Mutating a minibinder against ribosomal RNA large subunit methyltransferase H

A tryptophan on a loop, next to a methionine-rich helix, marks the site where an 89-residue minibinder meets its target, ribosomal RNA large subunit methyltransferase H from a Rhodobiaceae bacterium. None of these binders has been made or tested, so structures and binding effects alike are predictions.

Target sequence: MLITIVYIGSPNNSLRDISKEYEKRINQIGKSIGLKNISYKSIKHSNKKNAIEKKEEETNKLIDEIKGQTLNILLDRAGTKLDSFEFSKLIFTQTGNNENIKFFIGGSEGIDQNYFNDFDKIISFGDLTWPHKMFKMMLLEQIYRSITIINKHPYHK

Starting binder: SDSDSESATEAQREWQREEKRFMIDMLVAAFEEVLEEMKEESGDGAARELIEELMEEFMEFVERFKGGDNPNDVDQLLQMMAQIFNRLQ

Structure prediction before any mutation:
Amino acid sequence: MLITIVYIGSPNNSLRDISKEYEKRINQIGKSIGLKNISYKSIKHSNKKNAIEKKEEETNKLIDEIKGQTLNILLDRAGTKLDSFEFSKLIFTQTGNNENIKFFIGGSEGIDQNYFNDFDKIISFGDLTWPHKMFKMMLLEQIYRSITIINKHPYHK
Amino acid sequence: SDSDSESATEAQREWQREEKRFMIDMLVAAFEEVLEEMKEESGDGAARELIEELMEEFMEFVERFKGGDNPNDVDQLLQMMAQIFNRLQ
């Protein structure tokens, strides 16, 4: 299973080193459940001044990354809130045929909701405001926690 | 021989404490980095002072959990982080 995180943002932000430490630990503990790799695709913020045009340009760039046979999951406030067990079931199946997964994180404005149907799932980390760069860290934490849950429960066989 | 509870052995409980500590350490490091950036970007005045005050409250909160093995500590930490960011806008 391969996990790709496609996000609007800089790969060289202040959280880069912390994110790499999380990724390293995820790849270490994920081998036992068939995780081959976690990887990133960063997409630059739009230079448009108008918020609507910025959102449209960023949305189109994210949609262009919906390629191949992957489970495509959008992080958005309008999405479904999941607890850690529900999140683990979403990304890890009991059949042992785990799909390759792409997670998508829009820019500060979110994405154009007209494209929500292009994603297989839309999930939310809640209603409270988070700094945009924290979403990648929160996603990594949820992925990590999901692996620890599965390692505790023998349902991946 | 017939422990069917999914409860961990002592070695598994120690492993779970270590994994929880790792998650807390990484989240605290990320939170501190983001707040420090916000403090630097705020320039001066009341916004900077509020950020400094909230950083202190947060670190006092973390100290109450640093030696614990409660699995809810990660969720409580995330909730406090979200509340702080919400107060900052």
């Amino acid at each position: 299973m391969l996990i790709t995180i496609v996000y609007i943002g800089s790969p060289n932000n202040s959280l880069r080193d912390i994110s790499k430490e999380y990724e390293k630990r995820i790849n270490q503990i994920g081998k036992s459940i068939g995780l081959k790799n976690i990887s990133y695709k960063s997409i630059k913020h739009s230079n448009k001044k108008n918020a609507i045009e910025k959102k449209e340009e960023e949305t189109n760039k994210l949609i262009d990354e919906i390629k191949g046979q992957t489970l495509n999951i959008l992080l958005d406030r309008a999405g479904t809130k999941l607890d850690s067990f529900e999140f683990s079931k979403l990304i890890f199946t009991q059949t042992g045929n785990n799909e390759n997964i792409k997670f998508f994180i829009g820019g500060s404005e979110g994405i154009d909701q007209n494209y929500f149907n292009d994603f297989d799932k839309i999930i939310s980390f809640g209603d409270l405001t988070w700094p945009h760069k924290m979403f990648k860290m929160m996603l990594l934490e949820q992925i990590y926690r999901s692996i620890t849950i599965i390692n505790k429960h023998p349902y991946h066989k | 021989s017939d422990s069917d509870s999914e409860s961990a052995t002592e070695a598994q409980r120690e492993w779970q404490r270590e994994e929880k500590r790792f998650m807390i350490d990484m989240l605290v490091a990320a939170f501190e980095e983001v707040l420090e950036e916000m403090k630097e970007e705020s320039g001066d005045g009341a916004a900077r002072e509020l950020i400094e005050e909230l950083m202190e409250e947060f670190m006092e909160f973390v100290e109450r959990f640093k030696g614990g093995d409660n699995p809810n500590d990660v969720d409580q930490l995330l909730q406090m982080m979200a509340q702080i960011f919400n107060r900052l806008q």

The binder faces the target with helices 1 and 3. Each variant mutates the best binder so far, called the incumbent, and is compared with it.

Our model estimates that p.Glu37Gln leaves binding about the same. On helix 1, Glu37 makes a hydrogen bond to target Ser14 and a salt bridge to target Lys133. Glutamine hydrogen-bonds to both, which suggests that a neutral polar group can stand in for the charge. The starting design remains the incumbent.

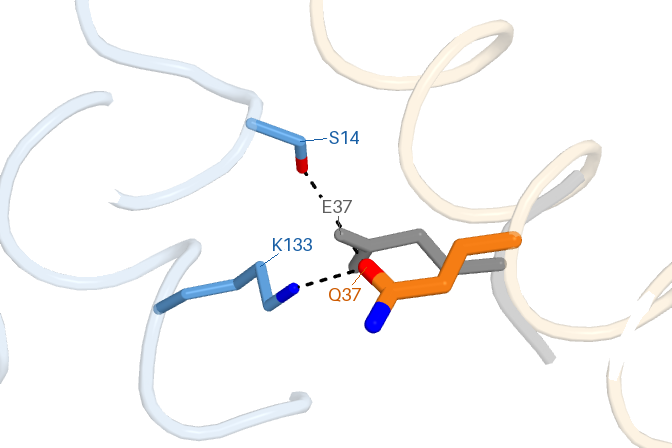
The p.Glu37Gln mutation, with the old side chain in gray, the new one in orange, and target Ser14 and Lys133 in blue. Only one of the repeated predictions is pictured each time, with dashes for its possible hydrogen bonds; some don't hold up in repeat predictions, and the text doesn't count them.

Assuming the binder acquires p.Leu27Phe, the complex is predicted to be less stable. Leu27 on helix 1 rests against target Glu141, and the larger ring also reaches target Met134, Met137 and Met138. The added contacts do not explain the loss, although crowding is a possibility. Leucine stays.

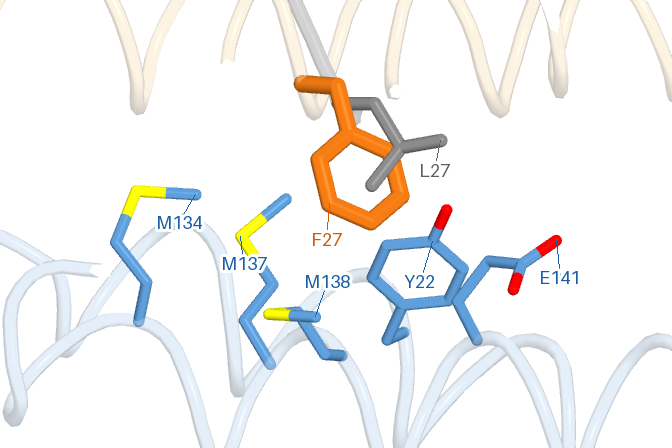
The p.Leu27Phe mutation among target Tyr22, Met134, Met137, Met138 and Glu141.

The predicted binding outcome for p.Phe85Gly, relative to the incumbent, is a loss. Phe85 on helix 3 lies against target Trp130, Pro131 and Met134, whereas glycine only grazes target Thr129. Removing the ring probably uncovers this hydrophobic patch, and the variant is dropped.

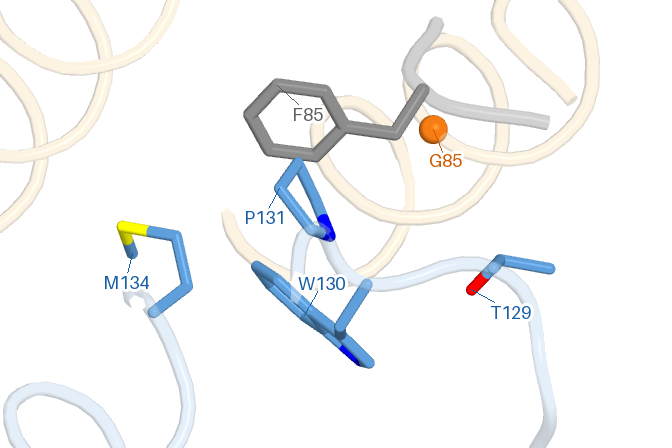
The p.Phe85Gly mutation beside target Thr129, Trp130, Pro131 and Met134.

By our model's estimate, p.Ala30Ile + p.Glu33Thr makes little difference to binding. On helix 1, isoleucine keeps alanine's contacts with target Ile18 and Met137 and adds target Leu15, Tyr22 and Met134. Threonine meets target Ser14 and Leu15, as glutamate does. Binder Met26 and Val34 lose touch with target Ile18 and Pro131, respectively, which may offset the new packing. Neither mutation is kept.

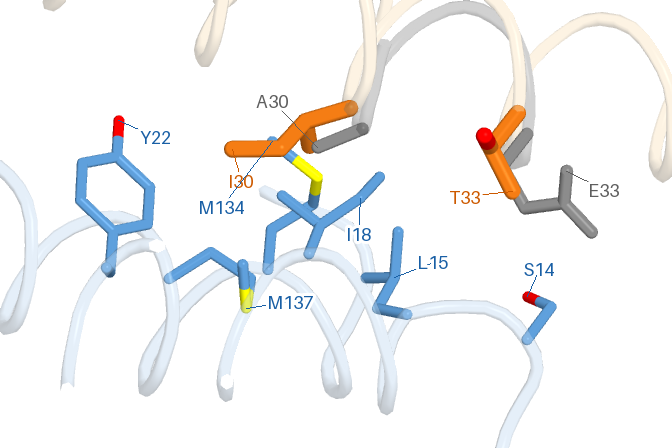
The p.Ala30Ile + p.Glu33Thr pair with target Ser14, Leu15, Ile18, Tyr22, Met134 and Met137.

With p.Val34His + p.Gln83Arg, the complex is expected to be far less stable. Val34 on helix 1 nestles among target Leu15, Pro131, Lys133 and Met134, but histidine retains only the proline. On helix 3, Gln83 just brushes target Leu128, and arginine finds no lasting partner. A bulky polar ring in valine's niche seems the likelier cause, though neither mutation is tried alone. Both are discarded.

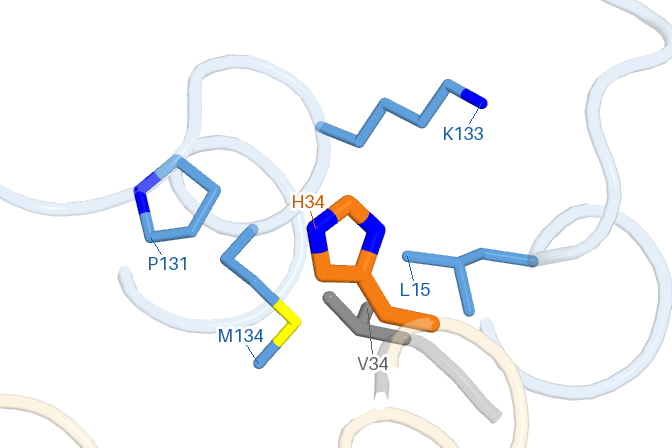
The p.Val34His mutation with target Leu15, Pro131, Lys133 and Met134.

Compared with the incumbent, p.Phe22Leu + p.Met23Ile gives a loss in computed binding. Binder Phe22 on helix 1 spans target Glu21, Tyr22, Arg25 and Tyr144, while leucine scarcely reaches the last two. Next door, isoleucine keeps methionine's contacts with target Glu141 and Tyr144 but misses target Arg145. Reduced reach at either position could be responsible, and the pair is set aside.

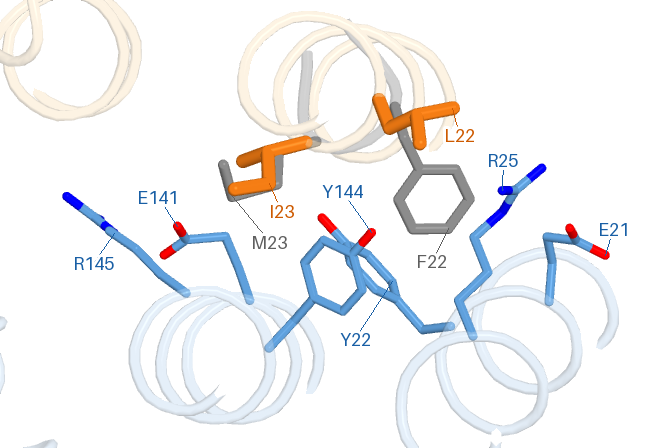
The p.Phe22Leu + p.Met23Ile pair facing target Glu21, Tyr22, Arg25, Glu141, Tyr144 and Arg145.

Our model finds that p.Glu37Asp hardly changes binding. The shorter acid preserves the hydrogen bond to target Ser14 and the salt bridge to target Lys133, so this helix 1 position seems to allow some variation in length. The incumbent stands.

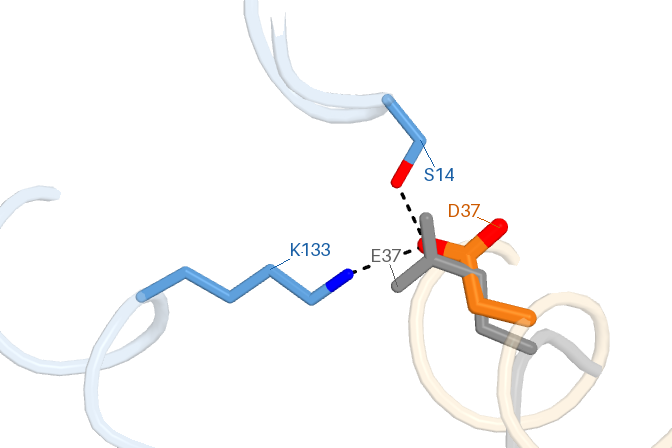
The p.Glu37Asp mutation beside target Ser14 and Lys133.

If the binder takes on p.Glu6Arg + p.Glu19Leu, the modelled complex is about as stable as before. Position 6, early in helix 1, stays clear of the target with either residue. Further along, leucine gives up Glu19's salt bridge to target Arg25 and hydrogen bond to target Tyr144, yet still leans on both residues. The pose shifts, and new contacts, such as binder Trp15 with target Ile29, may compensate. Neither mutation is adopted.

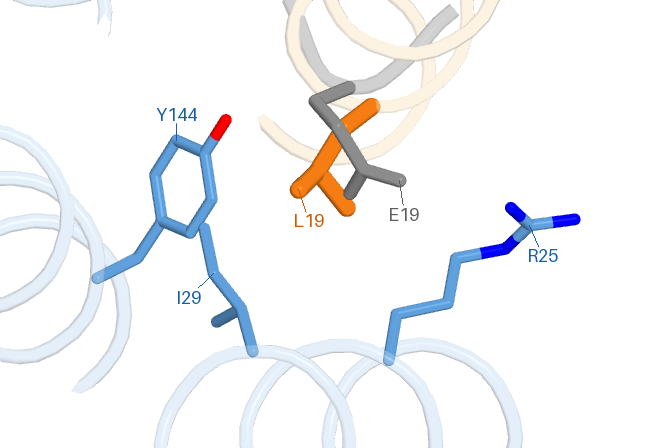
The p.Glu19Leu mutation near target Arg25, Ile29 and Tyr144, with the old binder laid onto the new pose.

The predicted binding outcome for p.Ala82Gly is a gain over the incumbent. Ala82 on helix 3 presses against target Leu128 and Trp130, whereas glycine only skims these and target Thr129. Lighter contact does not itself explain the gain, though losing the methyl group may let the helix settle more comfortably against the target loop. This variant becomes the incumbent.

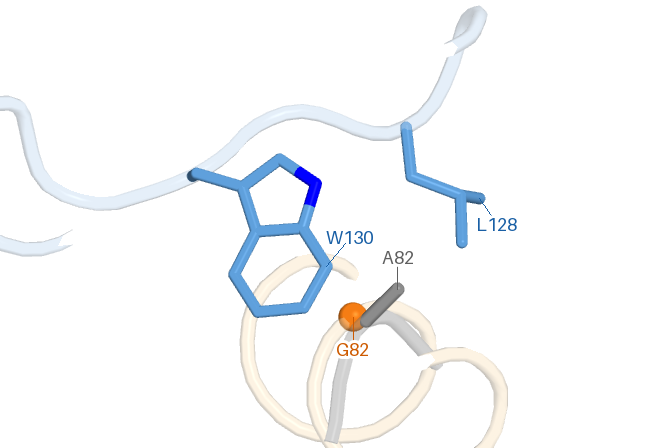
The p.Ala82Gly mutation next to target Leu128 and Trp130.

Our model estimates that p.Glu19His + p.Phe85Tyr boosts binding. On helix 1, histidine preserves glutamate's hydrogen bond to target Tyr144 and its packing with that ring and target Thr148. On helix 3, tyrosine still covers target Trp130 and Pro131, trading target Met134 for Thr129, a polar neighbour that may suit its hydroxyl.

Elsewhere, binder Trp15 reaches target Asn151, binder Glu18 forms a salt bridge with target Arg25, and the backbone of binder Met23 hydrogen-bonds to target Tyr22. Binder Val34 loses target Leu15 and Lys133. The gain cannot be assigned to either mutation alone, and both join Gly82 in the new incumbent.

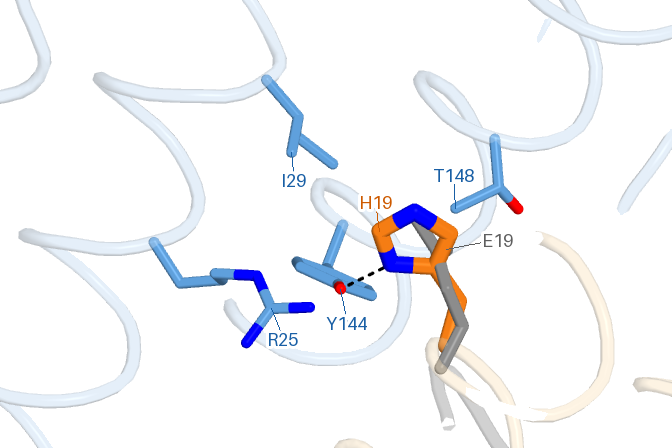
The p.Glu19His mutation with target Arg25, Ile29, Tyr144 and Thr148.

Assuming the binder acquires p.Asp2Glu, the complex is predicted to be about as stable as before. Neither acid makes lasting contact with the target from this loop at the binder's N-terminus, which probably explains the result. Aspartate stays.

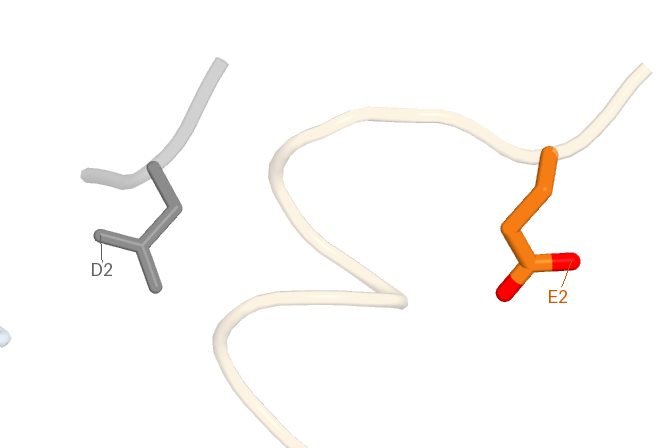
The p.Asp2Glu mutation, with the old binder laid onto the new pose and no target residue close enough to draw.

Against the incumbent, p.Trp15Tyr + p.Glu33Arg is a wash in predicted binding. Binder Trp15 on helix 1 lies against target Thr148 and Asn151, which the smaller tyrosine only brushes. Further along the helix, arginine keeps glutamate's contact with target Leu15, reaches target Ile18, hydrogen-bonds to the backbone of target Ser14 and forms a salt bridge with target Asp17. A loss at one position may cancel a gain at the other, or both may be neutral. Neither is carried forward.

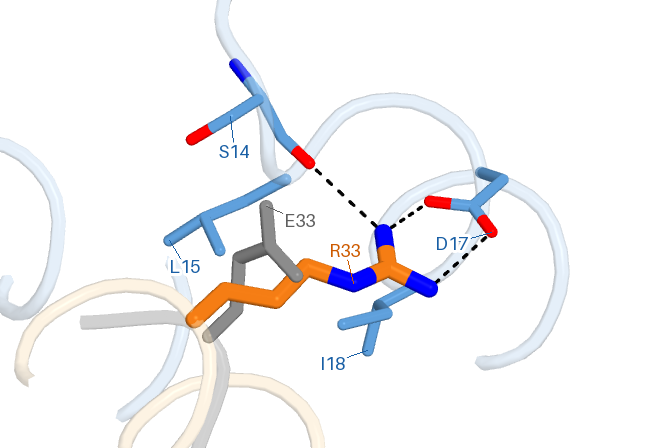
The p.Glu33Arg mutation with target Ser14, Leu15, Asp17 and Ile18.

Our model estimates that p.Met26Leu greatly diminishes binding. Met26 on helix 1 stretches across target Ile18, Glu21 and Tyr22, and leucine exchanges Glu21 for target Met137. The pose shifts, separating binder Trp15 from target Thr148 and Asn151 and breaking the hydrogen bond from binder His19 to target Tyr144. A branched side chain may not fit where flexible methionine does. The incumbent is unchanged.

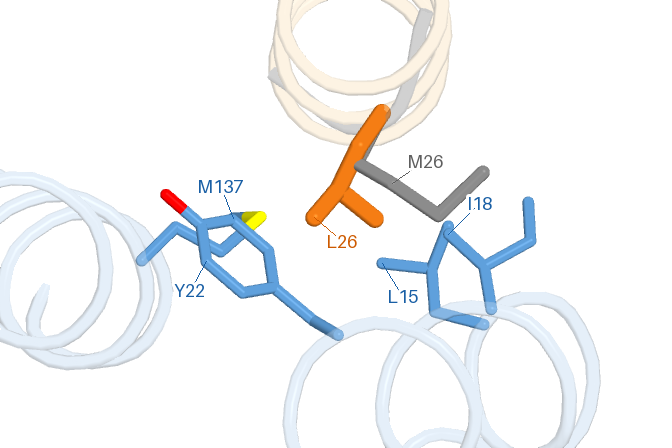
The p.Met26Leu mutation near target Leu15, Ile18, Tyr22 and Met137, with the old binder laid onto the new pose.

With p.Arg64Lys, the complex is expected to remain about as stable. The swap conserves a positive charge on helix 2, where neither side chain engages the target. Arginine is retained.

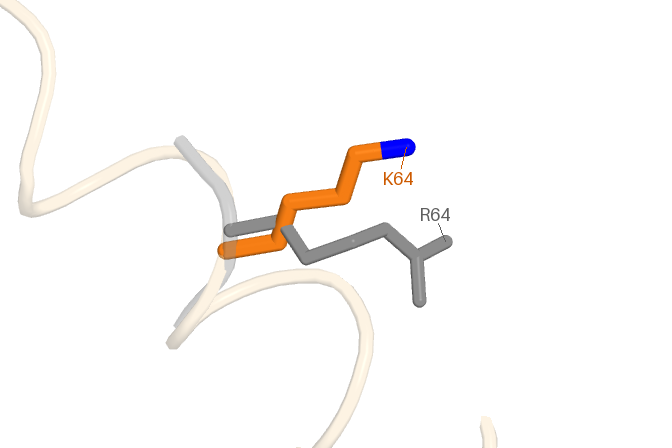
The p.Arg64Lys mutation, with no target residue near enough to show.

The computed binding outcome for p.Met23Leu is a large loss against the incumbent. Met23 on helix 1 lies along target Glu141, Tyr144 and Arg145, while leucine meets only target Tyr22 and Glu141. Again the pose shifts, binder Trp15 leaves its partners, and binder His19 loses its hydrogen bond to target Tyr144. Methionine's long, unbranched shape seems to help seat the helix, and it stays.

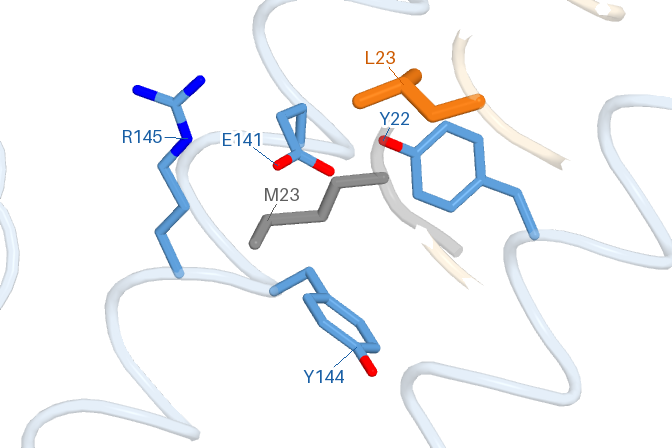
The p.Met23Leu mutation among target Tyr22, Glu141, Tyr144 and Arg145.

By our model's estimate, p.Trp15His sharply weakens binding. Histidine on helix 1 gives up tryptophan's contacts with target Thr148 and Asn151 and only grazes target Tyr144. Binder His19 and Phe22 also lose packing with target Thr148 and Tyr144, respectively, despite new contacts further along the helix. Tyrosine, which also makes little contact here, is tolerated alongside p.Glu33Arg, so histidine's smaller, more polar ring may matter, or that arginine may have masked a cost. The variant is dropped.

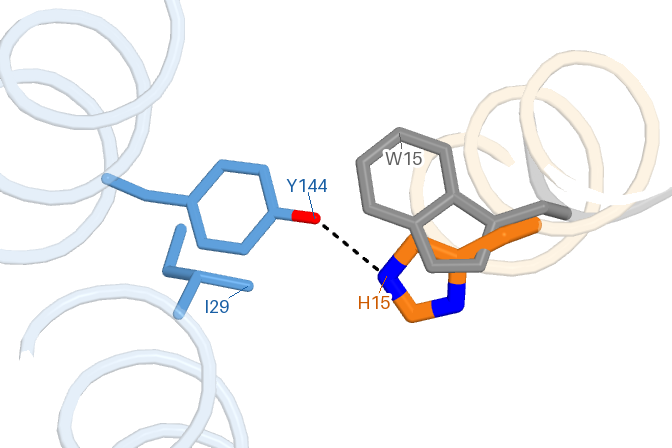
The p.Trp15His mutation near target Ile29 and Tyr144, with the old binder laid onto the new pose.

The best design overall carries p.Glu19His + p.Ala82Gly + p.Phe85Tyr. It is predicted to bind better than the starting design, and its interface is modelled with confidence.

Final binder: SDSDSESATEAQREWQREHKRFMIDMLVAAFEEVLEEMKEESGDGAARELIEELMEEFMEFVERFKGGDNPNDVDQLLQMMGQIYNRLQ

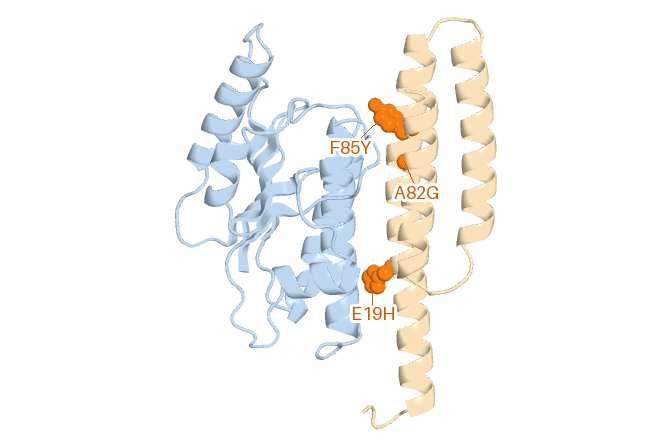
The whole final complex, with the target in pale blue, the binder in pale orange and the side chains that differ from the start as orange spheres.

For this target, the predictions favor a binder whose helix 1 presents tryptophan at 15, flexible methionines at 23 and 26, and leucine at 27. Paired mutations also support keeping phenylalanine at 22 and compact valine at 34. On helix 3, facing the loop around target Trp130, they favor glycine at 82 and an aromatic ring at 85, with tyrosine there doing best in combination with histidine at 19. Binder position 37 accepts either acid or glutamine, each able to bond with target Ser14 and Lys133, and conservative swaps away from the interface offer little. The changes to avoid are leucine in place of either methionine, phenylalanine at 27, glycine at 85, and histidine at 15 or, probably, at 34.